User: The target is the toxin component of a Fic family toxin-antitoxin system from Streptomyces, possibly just one domain of it.

Target sequence: MDLTIDLPWLLELARTQLGDPDVTDWGALEAARARHCFRVMDGLIYDQPHHRAAALFHSLCRVPALEHSNALFGITVAAGYLHASGRTARFTAKEAADLAEQVTAGDVDIRALADTLKEWTERA

Starting nanobody, numbered sequentially along the chain: DVQLQASGGGSVQAGGSLRLSCVASQNVLSLLSIGWYRQVPGSQRERVALIFLQQIIYAGSVEGRFTISRDNAKNSIYLQMNNLKPEDSAVYYCRAFKLSAYWGQGTQVTVSS

Expert: Every structure and binding effect discussed here is inferred by computation, not observed in an experiment.

User: What does L99->F do in the nanobody's CDR3?

Expert: The predicted effect is strongly negative. L99 rests against L3 in a target loop, and with phenylalanine the complex can no longer be modelled reliably. A rigid ring may fit this spot less well than leucine does. The starting design remains the running best.

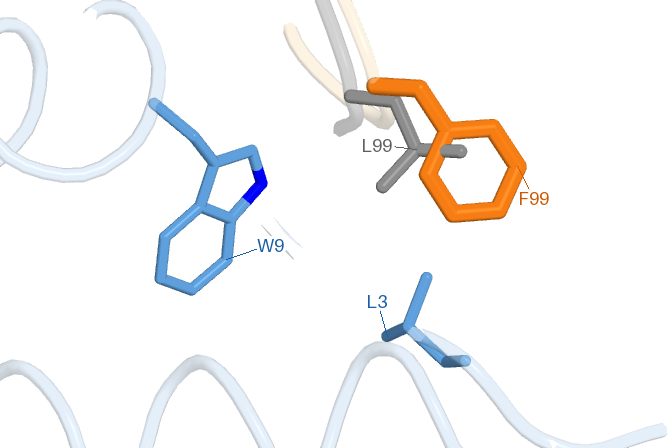
L99->F near target L3 and W9, with the old side chain gray, the new one orange and target residues blue. Here and below, any dashes link polar atoms that lie close in one sampled model; some don't hold up in repeat predictions, and the text doesn't count them.

User: What about F52->L in CDR2?

Expert: Predicted affinity is much lower. The F52 ring lies against the target's helical residues L13, Q17 and T76, while the variant has no dependable placement. Leucine is also hydrophobic, but it is probably too small to span that patch. F52 stays.

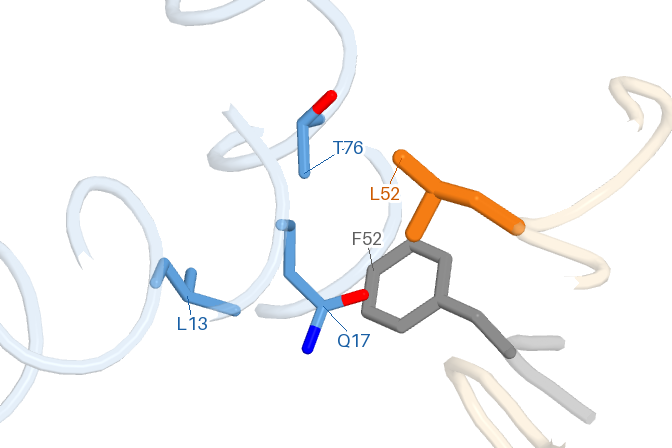
F52->L beside target L13, Q17 and T76.

User: How does L32->E in CDR1 fare?

Expert: It is heavily disfavored by the calculation. L32 sits among target W9, L13, G80 and H83, and the glutamate variant's binding position is uncertain. Burying a charge in such a largely nonpolar site would plausibly cost a lot, since it must shed water. The replacement is dropped.

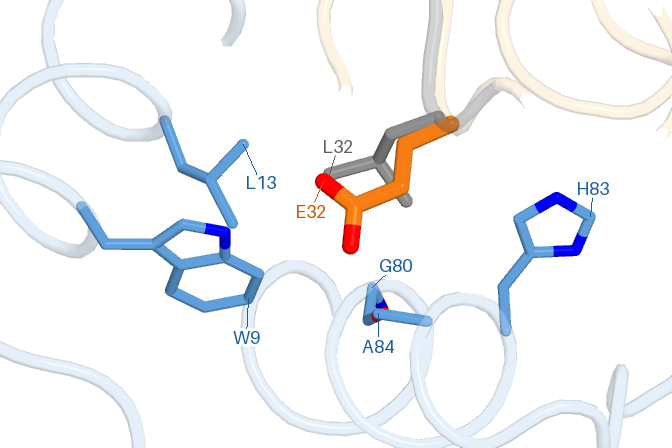
L32->E, with the variant laid onto the earlier design's pose, near target W9, L13, G80, H83 and A84.

User: And L53->W in CDR2?

Expert: Predicted binding is sharply reduced. L53 leans on A79 and H83 of a target helix, and no trustworthy complex emerges with tryptophan. Its double ring may be too bulky there, so the running best is still the starting design.

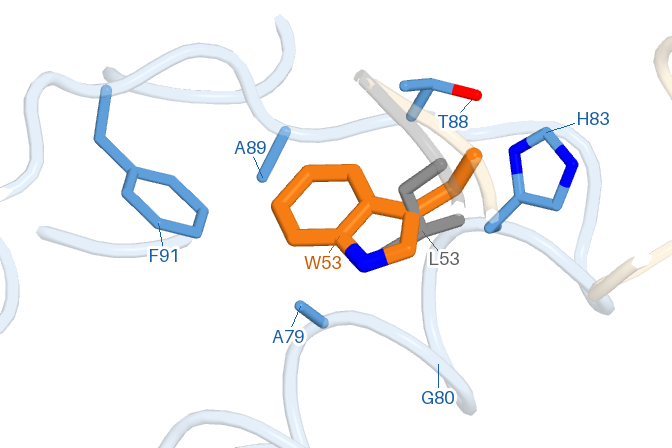
L53->W near target A79, G80, H83, T88, A89 and F91.

User: What happens with L53->I?

Expert: Predicted affinity is higher. I53 meets the same target residues, A79 and H83, while the nanobody's Q54 loses its hydrogen bond to the backbone of target A89. These contacts don't explain the gain, though isoleucine's branching close to the backbone may suit the helix surface. This variant becomes the running best.

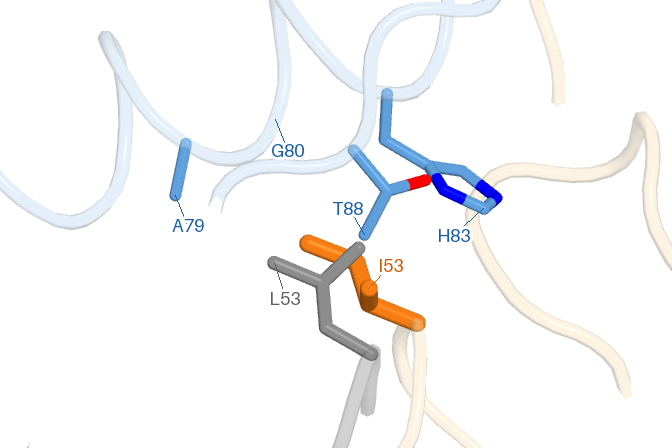
L53->I beside target A79, G80, H83 and T88.

User: What does L32->I do?

Expert: Predicted binding is essentially unchanged. I32 keeps target W9 and G80 but trades L13 and H83 for A84, and the nanobody's F97 picks up L13. The gains and losses seem to balance, so the running best keeps L32.

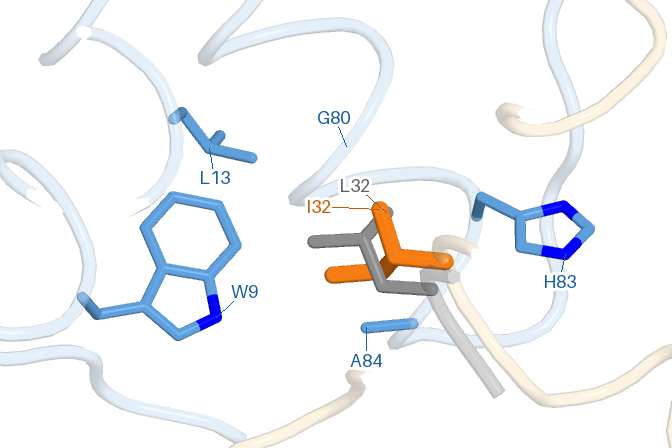
L32->I among target W9, L13, G80, H83 and A84.

User: What if L31->F and L32->I in CDR1 are combined with K98->R in CDR3?

Expert: The combination is favored by the calculation. F31 keeps the backbone hydrogen bond that L31 made to target H83, and I32 again touches W9, G80 and A84. R98 retains the backbone hydrogen bond to target W9, and now also lies against A84 and hydrogen bonds to its backbone.

Arginine's long reach and broad hydrogen-bonding tip could help. L32->I was neutral alone, but this round cannot separate the contributions. All three replacements enter the running best.

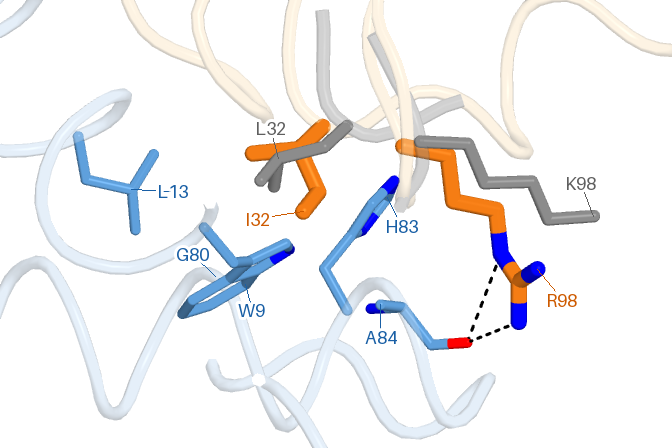
L32->I and K98->R with target W9, L13, G80, H83 and A84.

User: How does F52->L fare on this background?

Expert: Predicted affinity is again far lower. Where F52 covers target L13, Q17 and T76, leucine reaches only Q17. The nanobody's Q54 regains its hydrogen bond to the target A89 backbone, which apparently cannot make up for the lost packing. F52 is retained.

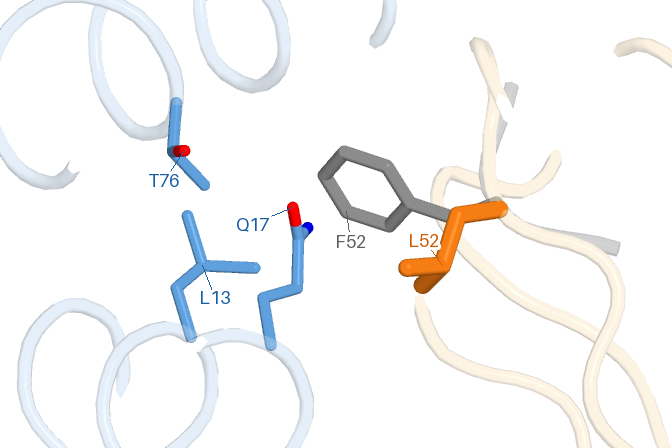
F52->L shown against target L13, Q17 and T76.

User: What about F97->W in CDR3?

Expert: The predicted effect is negative. F97 rests on target W9 and E12, and tryptophan keeps both while adding L13. The contacts don't account for the decline, and touching more of the target need not mean a better fit. The running best keeps F97.

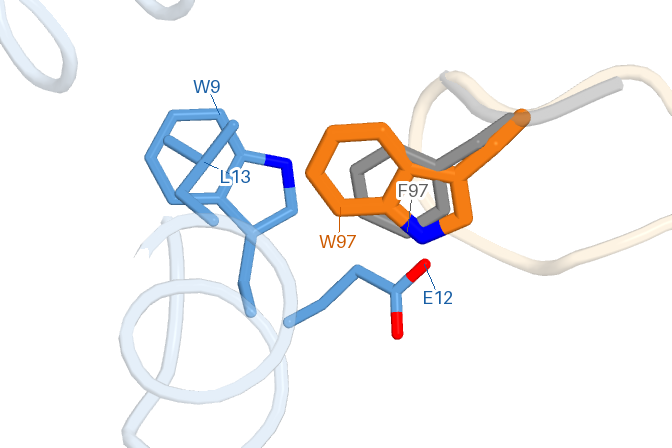
F97->W next to target W9, E12 and L13.

User: And F52->Q?

Expert: Predicted binding is greatly reduced. Glutamine keeps target Q17 and hydrogen bonds to the T16 backbone, but gives up L13 and T76. Elsewhere, the nanobody's I32 loses target A84 and I53 loses A79, while Q54 gains F91 and F97 gains L13. A polar link seems a poor substitute for the ring's broad nonpolar face, and the replacement is discarded.

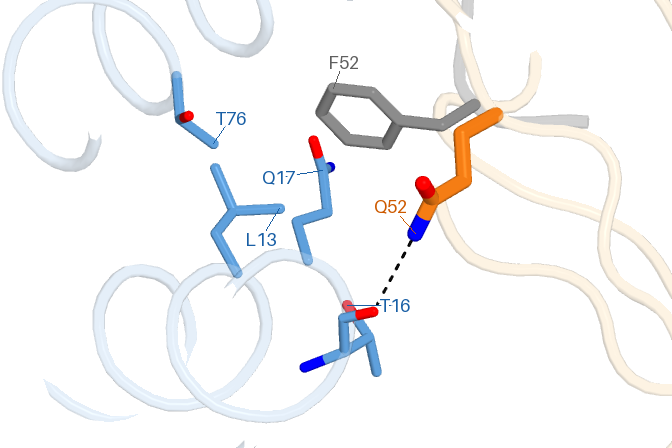
F52->Q near target L13, T16, Q17 and T76.

User: What comes of S30->Y in CDR1 together with F52->Y and F97->I?

Expert: The calculation strongly disfavors this set. Beforehand, S30 only grazes target H83, F52 covers L13, Q17 and T76, and F97 meets W9 and E12. The variant cannot be placed with any certainty. Altering both phenylalanines may be the trouble, but no single replacement can be blamed, and none is kept.

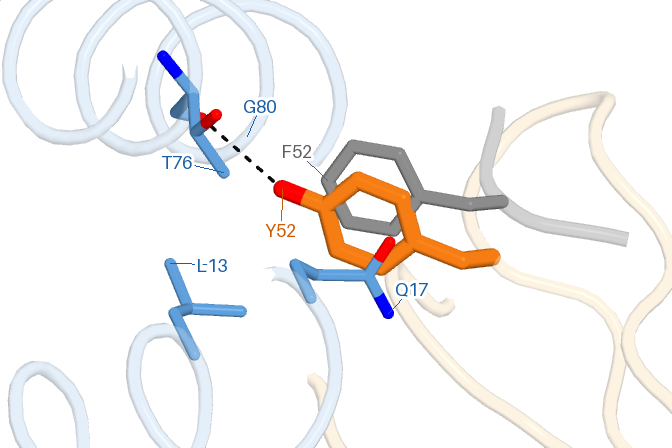
F52->Y near target L13, Q17, T76 and G80.

User: How about S30->L with R95->N and F97->L in CDR3?

Expert: The predicted effect is severely negative. R95 forms a salt bridge with target E12, although it also lies near the like charge of R15. Neutral asparagine cannot form that bridge, and leucine removes the ring beside W9. Without a credible model of the complex, these possibilities cannot be separated from the change at 30. The running best stands.

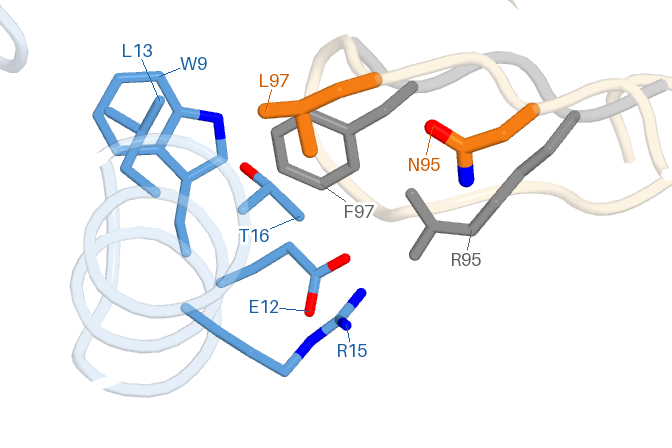
F97->L and R95->N near target W9, E12, L13, R15 and T16.

User: What does F97->L do alone?

Expert: Predicted affinity falls steeply. The contacts of F97 with target W9 and E12 give way to an unreliable arrangement, so this replacement could be enough to explain the previous round. With tryptophan also disfavored, the site appears to prefer a ring of phenylalanine's size. F97 stays.

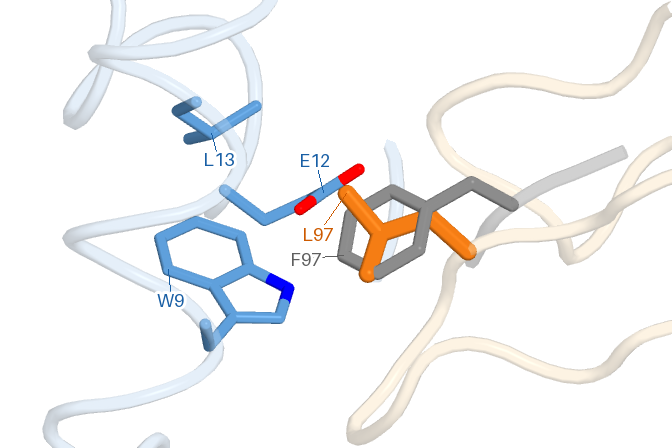
F97->L beside target W9, E12 and L13.

User: And Q54->T in CDR2?

Expert: Predicted binding stays about the same. Q54 only brushes T88 and R90 in a target loop, and threonine brushes just R90. This edge position seems to contribute little with either side chain, and the running best keeps Q54.

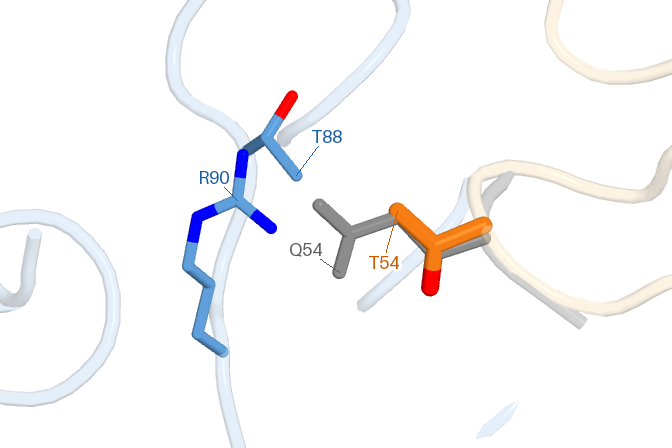
Q54->T near target T88 and R90.

User: What about I32->Y, F52->M and R95->D together?

Expert: Predicted affinity is far lower, and the variant has no convincing placement. Tyrosine may crowd the space I32 fills by target W9, G80 and A84. Methionine lacks the ring that covers L13, Q17 and T76, and aspartate would put a negative charge near E12 in place of the salt bridge. Any of these could contribute, and all are dropped.

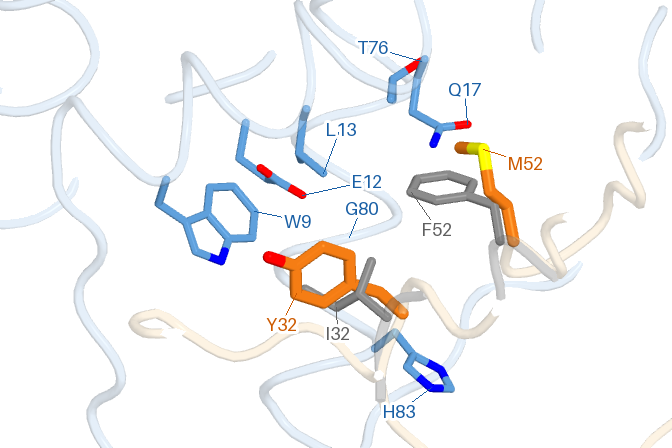
I32->Y and F52->M, with the variant laid onto the earlier design's pose, near target W9, E12, L13, Q17, T76, G80 and H83.

User: How does L50->S in CDR2 fare?

Expert: Predicted binding is improved. L50 only skims target Q17, and serine makes no lasting contact with the target. However, the nanobody's I32 now also reaches target L13 and H83. The benefit may therefore be indirect, with a smaller side chain letting the nanobody settle more closely. S50 joins the running best.

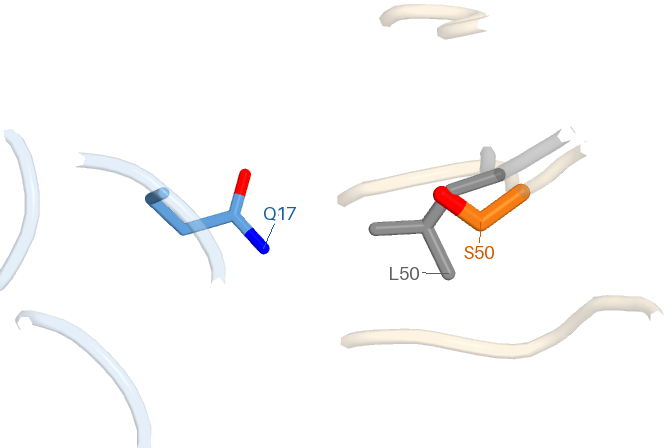
L50->S near target Q17.

User: What happens with L29->H in CDR1, plus I53->Q and L99->W?

Expert: These are strongly disfavored by the calculation. H29 keeps the backbone hydrogen bond to target H83 and adds packing against it, while W99 still meets L3. But Q53 only grazes A79 and G80, whereas I53 sat against A79 and H83, and the nanobody's I32 loses L13 and H83.

Looser packing on that helix is a plausible cause, as is another ring at 99, but neither is isolated here. The running best is unchanged.

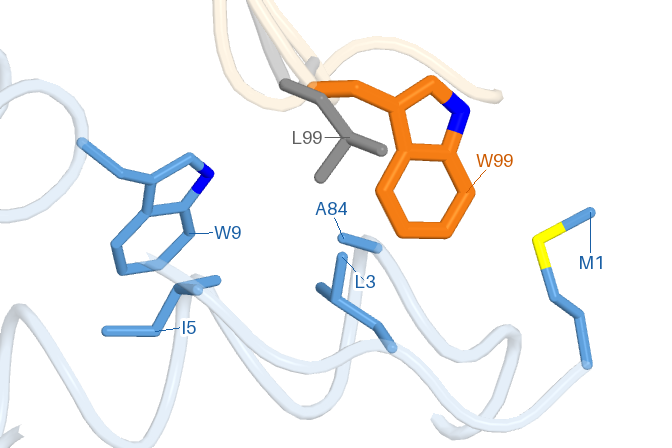
L99->W near target M1, L3, I5, W9 and A84.

User: And I53->L and Q54->T, with S100->R in CDR3?

Expert: The predicted effect is negative. L53 still touches target A79 and H83, T54 loses the faint contact with R90, and position 100 has no persistent target contact as either serine or arginine. The nanobody's I32 also loses L13. Earlier rounds favored isoleucine at 53 and found Q54->T neutral, which makes I53->L a suspect, though S100->R cannot be excluded. None is carried forward.

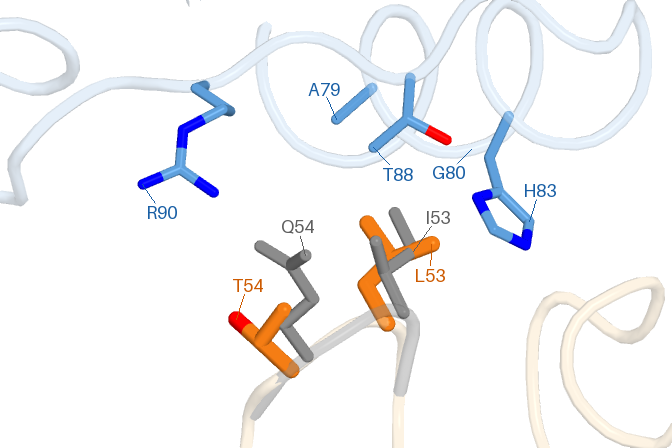
I53->L and Q54->T near target A79, G80, H83, T88 and R90.

User: Which design is best overall?

Expert: It is the one carrying L31->F, L32->I, L50->S, L53->I and K98->R. Its predicted binding is much improved over the start, and its interface is modelled with confidence.

Its sequence is: DVQLQASGGGSVQAGGSLRLSCVASQNVLSFISIGWYRQVPGSQRERVASIFIQQIIYAGSVEGRFTISRDNAKNSIYLQMNNLKPEDSAVYYCRAFRLSAYWGQGTQVTVSS

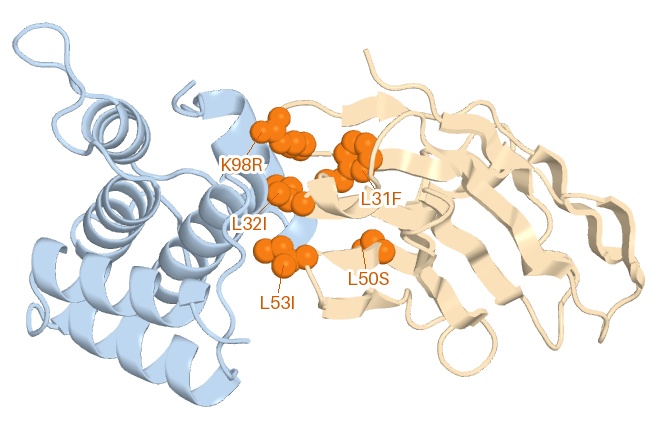
The whole final complex, with the target pale blue, the nanobody pale orange and the side chains that differ from the start as orange spheres.

User: What does this target want from a binder?

Expert: The predictions favor closely fitted hydrophobic side chains on its helices. That means phenylalanine at nanobody position 52, over target L13, Q17 and T76, and at 97, over W9, E12 and L13. Position 32 suits isoleucine or leucine, nestled among target W9, L13, G80 and H83. Isoleucine is preferred at 53, against A79 and H83, and leucine at 99, against L3.

Polar links surround this core in the favored model. Nanobody positions 29 and 31 make backbone hydrogen bonds to target H83, framework R47 bonds to the T16 backbone, R95 pairs with E12, and R98 links to W9 and A84. Their individual worth is not established. Small serine is favored over leucine at 50, and 54 accepts glutamine or threonine.

The predictions argue against a negative charge at 32, leucine or glutamine at 52, leucine or tryptophan at 97, tryptophan at 53 and phenylalanine at 99. They favor side chains whose size and shape match each patch over added bulk or extra contacts.